Biochemist: The target is the Rho-binding antiterminator from Simiduia.

Target sequence: MPISCQAHDYVEIVCMRASKVHLLLHSGAQVMGIAEDITRVGGIECLQVKTQAGAVNVDLTRIKTLEARDNLVSAHNFIVQLSSE

Starting binder: SLKDDIKFLKLFKKLQKEANKIIKKVEGGEYSKEKIKQLDKIASGLRKGLRPIYNAKIIALAMSLIRRIRSAVSLIKRKLAQ

In silico complex, binder last:
Amino acid sequence: MPISCQAHDYVEIVCMRASKVHLLLHSGAQVMGIAEDITRVGGIECLQVKTQAGAVNVDLTRIKTLEARDNLVSAHNFIVQLSSE
Amino acid sequence: SLKDDIKFLKLFKKLQKEANKIIKKVEGGEYSKEKIKQLDKIASGLRKGLRPIYNAKIIALAMSLIRRIRSAVSLIKRKLAQ
């Protein structure tokens, strides 16, 4: 299921701010790093995150929770649920 | 800064013009993976160009264009899936 328009806006925000993000996936896996961009890999829309181990592309529909941390403007910090499934 | 804002607005006008041409074609029924690639590239340029920008009105302007781009890409994907 595609994520909502509002959820997608939060993904745009972390990319334009290059925010430190913490992703909780539906699998229970976690991804931490700097939000770099939104990419399309094999037709699948992904959040590209620069981690200590390198850049990873995370399918937006697999992200349960997106957390943005450590922004200078407090309103740019948030925790949101991107998708239910 | 104002200098950063002016620089971004020049980039924004160029990218807006490019996006509007493609969006008009998509609204007219021209659906292709090439247009998805072109629109994705423009959206990426907007996101990266916004990084030094804190002016809320400029951010809102750019986000509005990004949403229009996203809507056009969604339309292409739906039509290509039919």
């Amino acid at each position: 299921m595609p994520i909502s328009c509002q959820a997608h806006d939060y993904v745009e925000i972390v990319c334009m701010r290059a925010s430190k993000v913490h992703l909780l996936l539906h699998s229970g896996a976690q991804v931490m790093g700097i939000a770099e961009d939104i990419t399309r890999v094999g037709g699948i829309e992904c959040l590209q995150v620069k981690t200590q181990a390198g850049a990873v592309n995370v399918d937006l529909t697999r992200i349960k929770t997106l957390e943005a941390r450590d922004n200078l403007v407090s309103a740019h910090n948030f925790i949101v649920q991107l998708s239910s499934e | 800064s104002l200098k950063d804002d002016i620089k971004f607005l020049k980039l924004f006008k160029k990218l807006q013009k490019e996006a509007n041409k493609i969006i008009k074609k998509v609204e007219g029924g021209e659906y292709s993976k090439e247009k998805i690639k072109q629109l994705d590239k423009i959206a990426s340029g907007l996101r990266k160009g916004l990084r030094p920008i804190y002016n809320a009105k400029i951010i809102a302007l750019a986000m509005s264009l990004i949403r229009r781009i996203r809507s056009a890409v969604s339309l292409i994907k739906r039509k290509l899936a039919q």

Structural biologist: All structures and binding effects here are computed, not measured.

Biochemist: Binder Arg51, in helix 2, hydrogen-bonds to the backbone of target Glu36. Does Arg51Trp damage predicted binding?

Structural biologist: It does, severely. The variant has no reliable pose on the target. A rigid indole probably cannot reach that backbone as a flexible arginine can.

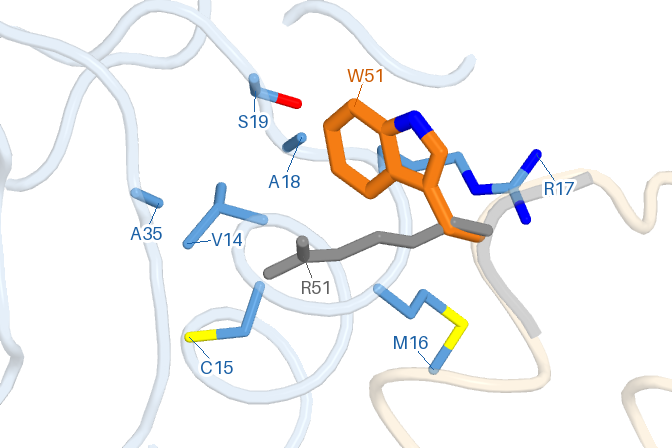
Arg51Trp is laid onto the earlier pose near target Met16, Arg17 and Ala18, with the old side chain gray, the new one orange and target residues blue. Dashes in these pictures mark polar contacts in a single prediction; the discussion ignores those that don't recur across predictions.

Biochemist: What is the verdict on Arg51Tyr, replacing the same Glu36 contact: tighter, looser or the same?

Structural biologist: Much looser, by prediction, and again the placement is uncertain. Tyrosine can donate a hydrogen bond, but apparently that cannot make up for arginine's shape and charge.

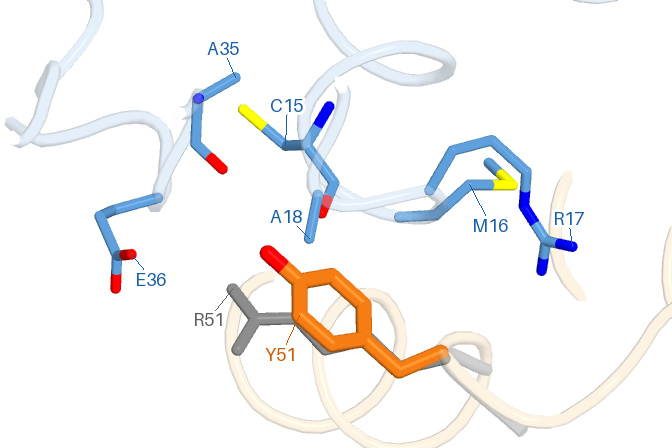
Arg51Tyr is laid onto the earlier pose near target Arg17, Ala18 and Glu36.

Biochemist: Binder Ser74, in helix 3, has no lasting target contact. Would Ser74Tyr make the binder better?

Structural biologist: Probably, yes. Predicted binding improves, and this becomes the reference. The tyrosine only grazes target Pro2. Elsewhere, binder Arg51 gains a backbone hydrogen bond to target Arg17, and binder Ile59 takes over from Met63 against target Met16. The benefit may come from that resettling.

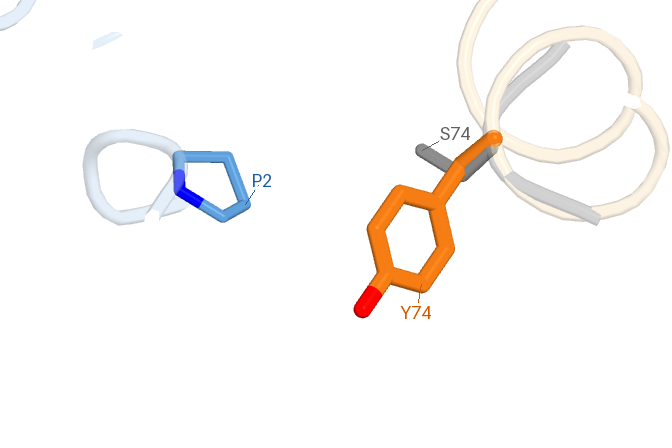
Ser74Tyr is shown with target Pro2.

Biochemist: Binder Met63, in helix 3, rests against target Asp9 and Glu12. Does Met63Leu send binding up, down or leave it flat?

Structural biologist: Sharply down in the prediction. Leucine keeps Glu12 but loses Asp9. Binder Leu50 and Arg51 also lose their backbone bonds to target Arg17, and binder Tyr54 leaves target Val73. A shorter, branched side chain may seat the helix differently.

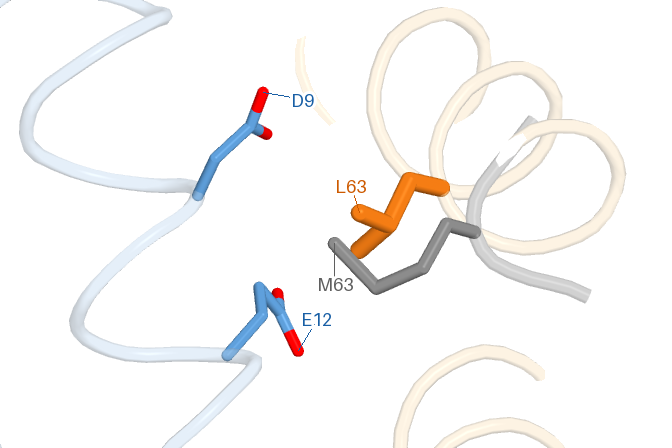
Met63Leu is shown with target Asp9 and Glu12.

Biochemist: Binder Arg70, in helix 3, lies against target His8 and forms salt bridges with Asp9 and Glu12. Does Arg70Lys retain, exceed or fall short of the reference's binding?

Structural biologist: It is predicted to fall far short. Lysine still touches His8, but the salt bridges vanish. Some new packing appears along helix 2, while the binder's backbone bonds to target Arg17 go. Charge alone seems insufficient without arginine's broad guanidinium group.

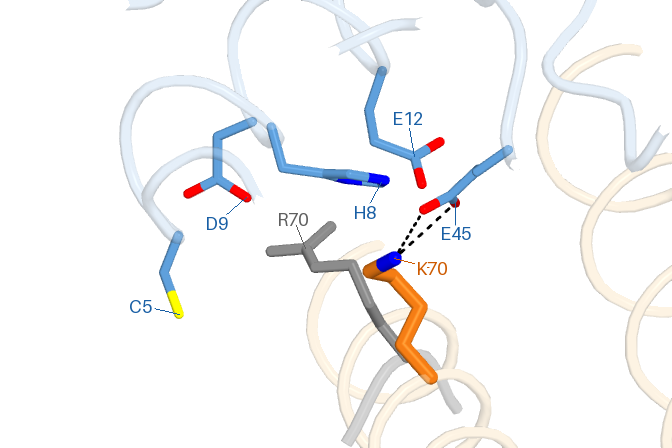
Arg70Lys is shown with target His8, Asp9 and Glu12.

Biochemist: Binder Tyr54, in the loop after helix 2, contacts target Arg17, Leu72 and Val73. How does Tyr54His stack up against the reference?

Structural biologist: Roughly level in predicted binding, so the reference stays. Histidine merely brushes Arg17, which suggests that the tyrosine's wider packing contributes little.

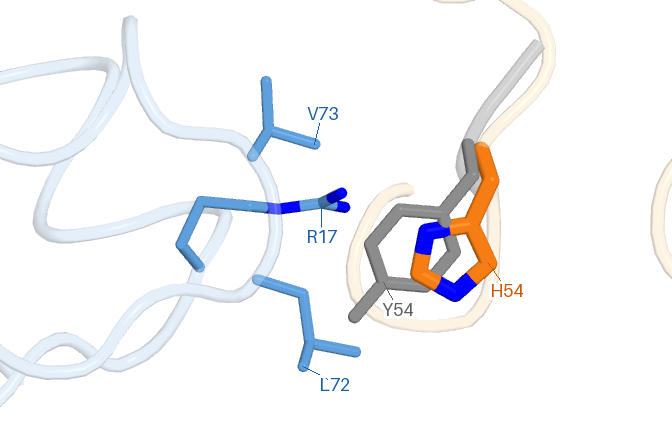
Tyr54His is shown with target Arg17, Leu72 and Val73.

Biochemist: Binder Arg47, in helix 2, forms salt bridges with target Glu12 and Asp37 and leans on Ile38. Does Arg47Glu harm binding?

Structural biologist: It does. Predicted binding suffers badly, and no trustworthy pose emerges. A negative charge between those target carboxylates would be expected to turn attraction into repulsion.

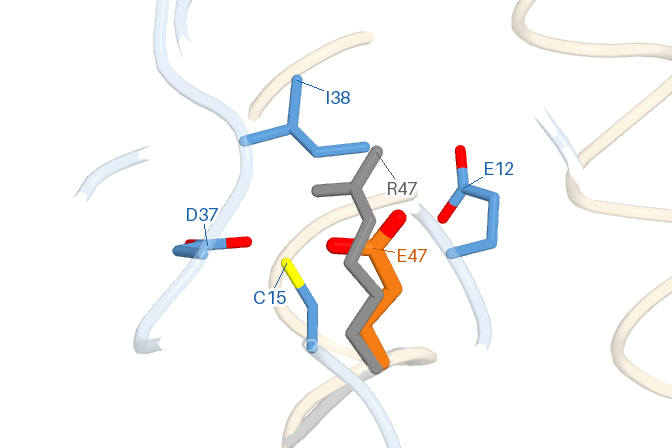
Arg47Glu is laid onto the earlier pose near target Glu12, Asp37 and Ile38.

Biochemist: Binder Glu27, in helix 1, has no stable contact, and Tyr74 grazes target Pro2. Is Glu27Lys with Tyr74Asn tighter, looser or the same?

Structural biologist: Looser, as modelled. Neither new residue engages the target. Binder Arg47 and Met63 gain packing, but Arg51 and Tyr54 lose contacts with target Arg17. That fits a benefit from Tyr74, although the mutations' effects cannot be separated.

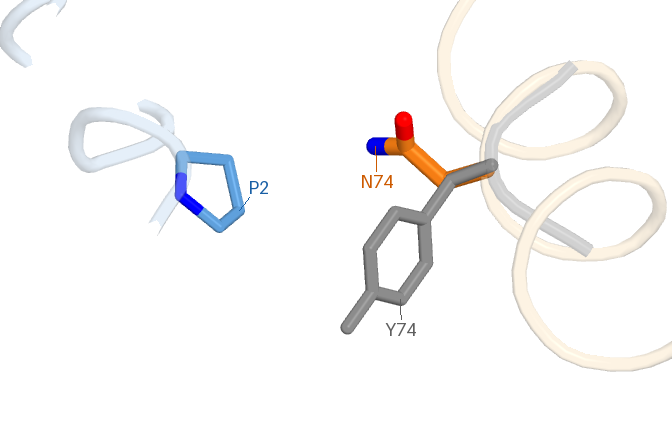
Tyr74Asn is shown with target Pro2.

Biochemist: Binder Tyr54 touches target Arg17, Leu72 and Val73, while Arg70 engages His8, Asp9 and Glu12. Would Tyr54Phe with Arg70Glu be an improvement?

Structural biologist: Probably not; predicted binding looks far worse, with no dependable pose. I suspect Arg70Glu, which brings an acid to an acidic patch where even lysine does poorly, but the pair doesn't isolate it.

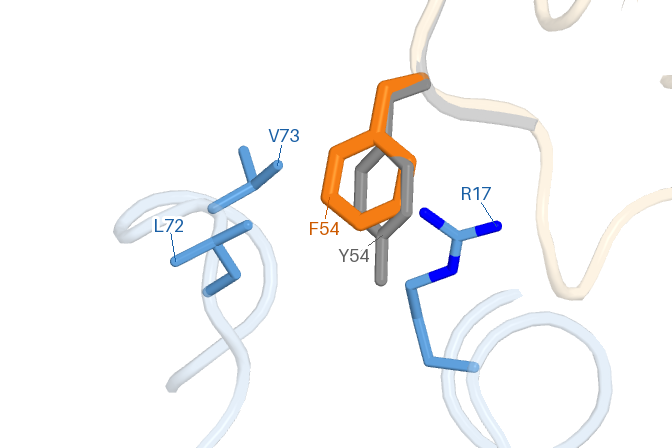
Tyr54Phe is laid onto the earlier pose near target Arg17, Leu72 and Val73.

Biochemist: Binder Lys33 in helix 2 and Ala56 in helix 3 both lack steady target contacts. Up, down or flat for Lys33Asp with Ala56Glu?

Structural biologist: Up, by prediction, and both are carried into the new reference. Neither new residue engages the target, so contacts don't explain the gain. Acids near the start of a helix can stabilize it, and they also temper this binder's positive charge. Either effect might help, and neither mutation can take the credit alone.

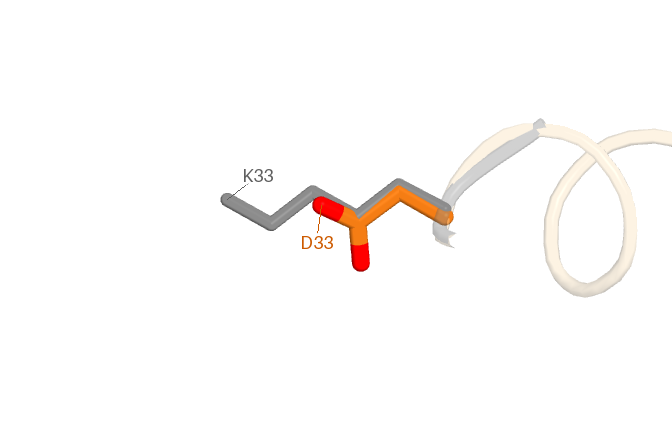
Lys33Asp is shown with no target residue close enough to draw.

Biochemist: Binder Asp40, in helix 2, forms a salt bridge with target Arg40. Binder Arg51 now touches target Ala18 as well as bonding to Arg17 and Glu36. Does Asp40Glu with Arg51Ser match, exceed or fall short of the reference?

Structural biologist: It falls far short in the prediction, without a credible pose. Serine is probably too short to reach Glu36, though the longer acid at binder position 40 could also contribute.

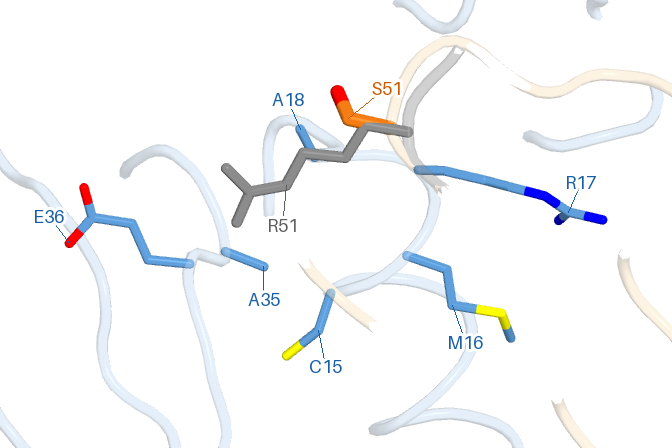
Arg51Ser is shown with target Arg17, Ala18 and Glu36.

Biochemist: With binder Arg51 contacting target Arg17, Ala18 and Glu36, how does Arg51Tyr compare with the current reference?

Structural biologist: Far behind it in predicted binding, and the pose is again unresolved. The gains made elsewhere don't appear to make room for an aromatic ring here.

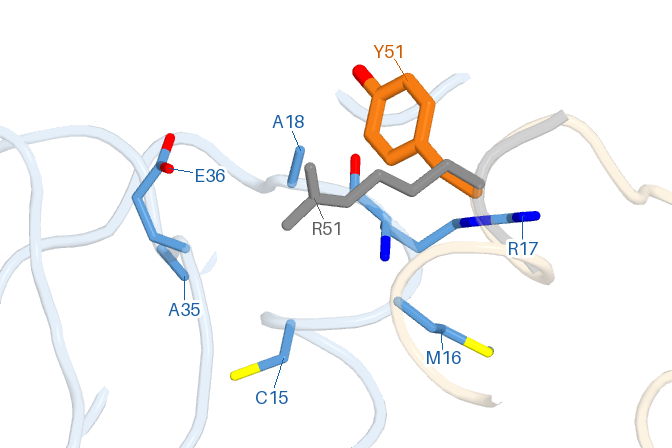
Arg51Tyr is laid onto the earlier pose near target Arg17, Ala18 and Glu36.

Biochemist: Does Arg51Lys, at that same set of contacts, damage binding?

Structural biologist: It does, though the predicted loss is smaller than with the aromatics. The backbone bond to target Arg17 survives, while the Ala18 and Glu36 contacts disappear. A long, positive side chain seems to preserve the pose, with arginine's tip needed for the full fit.

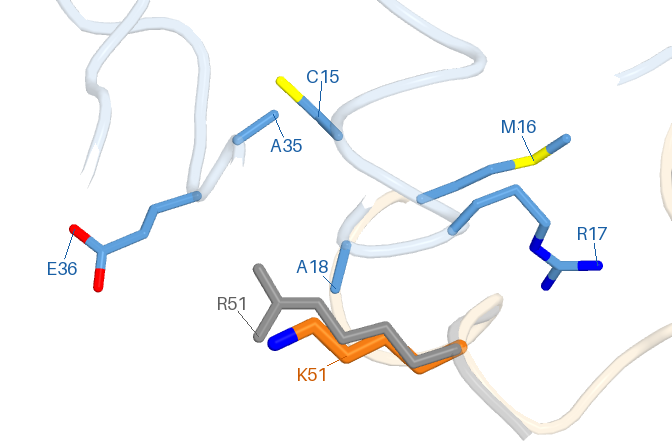
Arg51Lys is shown with target Arg17, Ala18 and Glu36.

Biochemist: Binder Arg47 still bridges target Glu12 and Asp37 beside Ile38. What is your verdict on Arg47Lys?

Structural biologist: Much looser in the model, with no reliable placement. Since keeping the charge fares badly too, the site probably needs a guanidinium group's reach and multiple donors to span those acids.

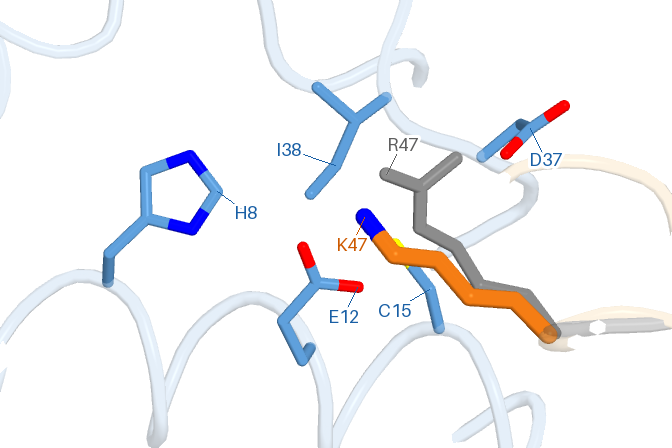
Arg47Lys is laid onto the earlier pose near target Glu12, Asp37 and Ile38.

Biochemist: Binder Lys13 and Gln16, in helix 1, make no persistent target contacts. Would Lys13Glu with Gln16Glu make a better binder?

Structural biologist: Probably not; predicted binding looks unchanged, and the reference stays. Both glutamates remain clear of the target. Making the binder less positive is evidently no general route to improvement.

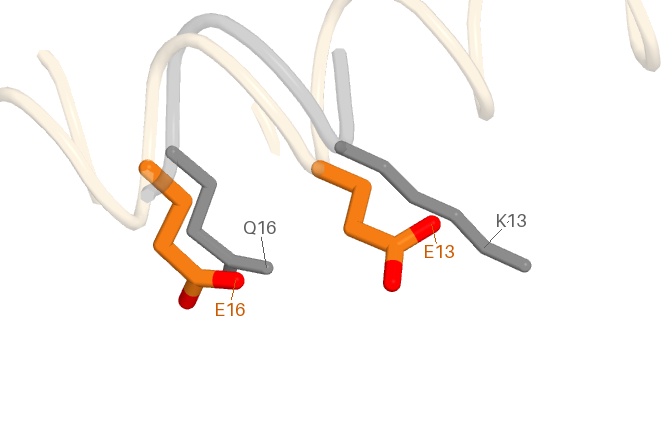
Lys13Glu and Gln16Glu are shown with no target residue close enough to draw.

Biochemist: In helix 3, binder Ile66 rests on target Glu12. In this reference Arg70 lies against target His8 and hydrogen-bonds to it. Which way does Ile66Arg with Arg70Asn move binding?

Structural biologist: Steeply down, by prediction. Binder Arg66 bonds to His8 and forms salt bridges with target Asp9 and Glu12, while Asn70 still touches His8. However, binder Leu50 and Arg51 lose their backbone bonds to target Arg17, and Arg51 leaves Ala18. The pair may gain local contacts at the expense of the overall fit.

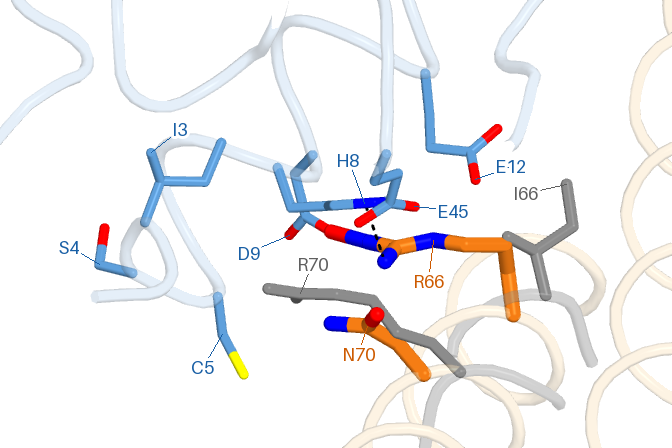
Ile66Arg and Arg70Asn are shown with target His8, Asp9 and Glu12.

Biochemist: Binder Ser44, in helix 2, hydrogen-bonds to target Asp37, and binder Val73, in helix 3, skims target Arg40. Does Ser44Leu with Val73Ile retain, exceed or fall short of the reference's binding?

Structural biologist: It is predicted to fall short. Leucine only brushes Asp37, isoleucine still skims Arg40, and binder Arg51 loses target Ala18. Removing a hydroxyl beside a carboxylate is a plausible cause, though neither mutation is tested alone.

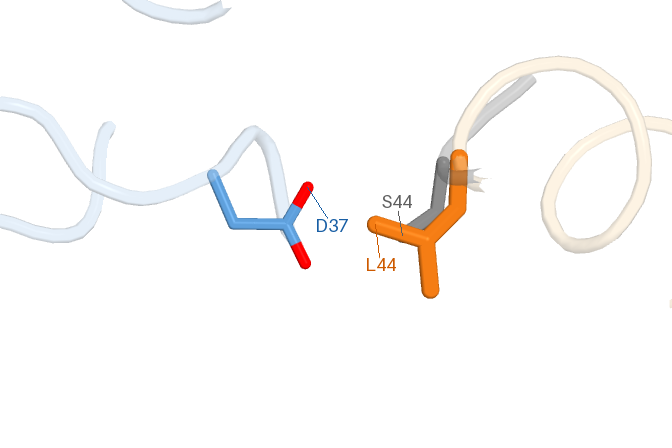
Ser44Leu is shown with target Asp37.

Biochemist: Which design comes out best overall?

Structural biologist: The one carrying Ser74Tyr, Lys33Asp and Ala56Glu. It is predicted to bind far better than the start, with a confidently modelled interface.

Final binder: SLKDDIKFLKLFKKLQKEANKIIKKVEGGEYSDEKIKQLDKIASGLRKGLRPIYNEKIIALAMSLIRRIRSAVYLIKRKLAQ

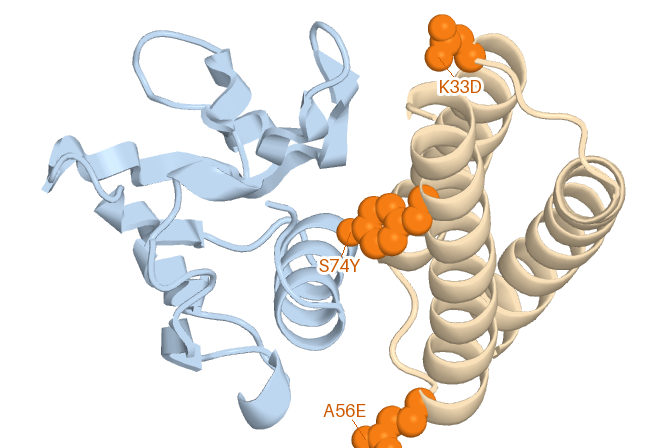
The final complex shows the target in pale blue, the binder in pale orange and side chains that differ from the start as orange spheres.

Biochemist: What does this target want from a binder?

Structural biologist: The predictions favor arginine at binder position 47, between target Glu12 and Asp37, at 51, beside the Glu36 backbone, and at 70, against His8. Lysine falls short at each. They also favor methionine over leucine at 63.

Around these, the best model pairs binder Asp40 with target Arg40, Ser44 and Lys48 with target Asp37, and Arg67 with target Asp9. Binder Leu50 and Ile59 cover target Met16, and Ile66 meets Glu12, though none of these is tested singly. The binder's backbone bonds to target Arg17 seem worth preserving, since several poorer variants lose them.

The predictions argue against aromatics at 51 and acids facing the target's acidic patch. Position 54 tolerates histidine, and 13 and 16 tolerate glutamate. The predicted gains come at or beyond the edge of the interface, from tyrosine at 74 and the paired acids at 33 and 56, with the central arginines left intact.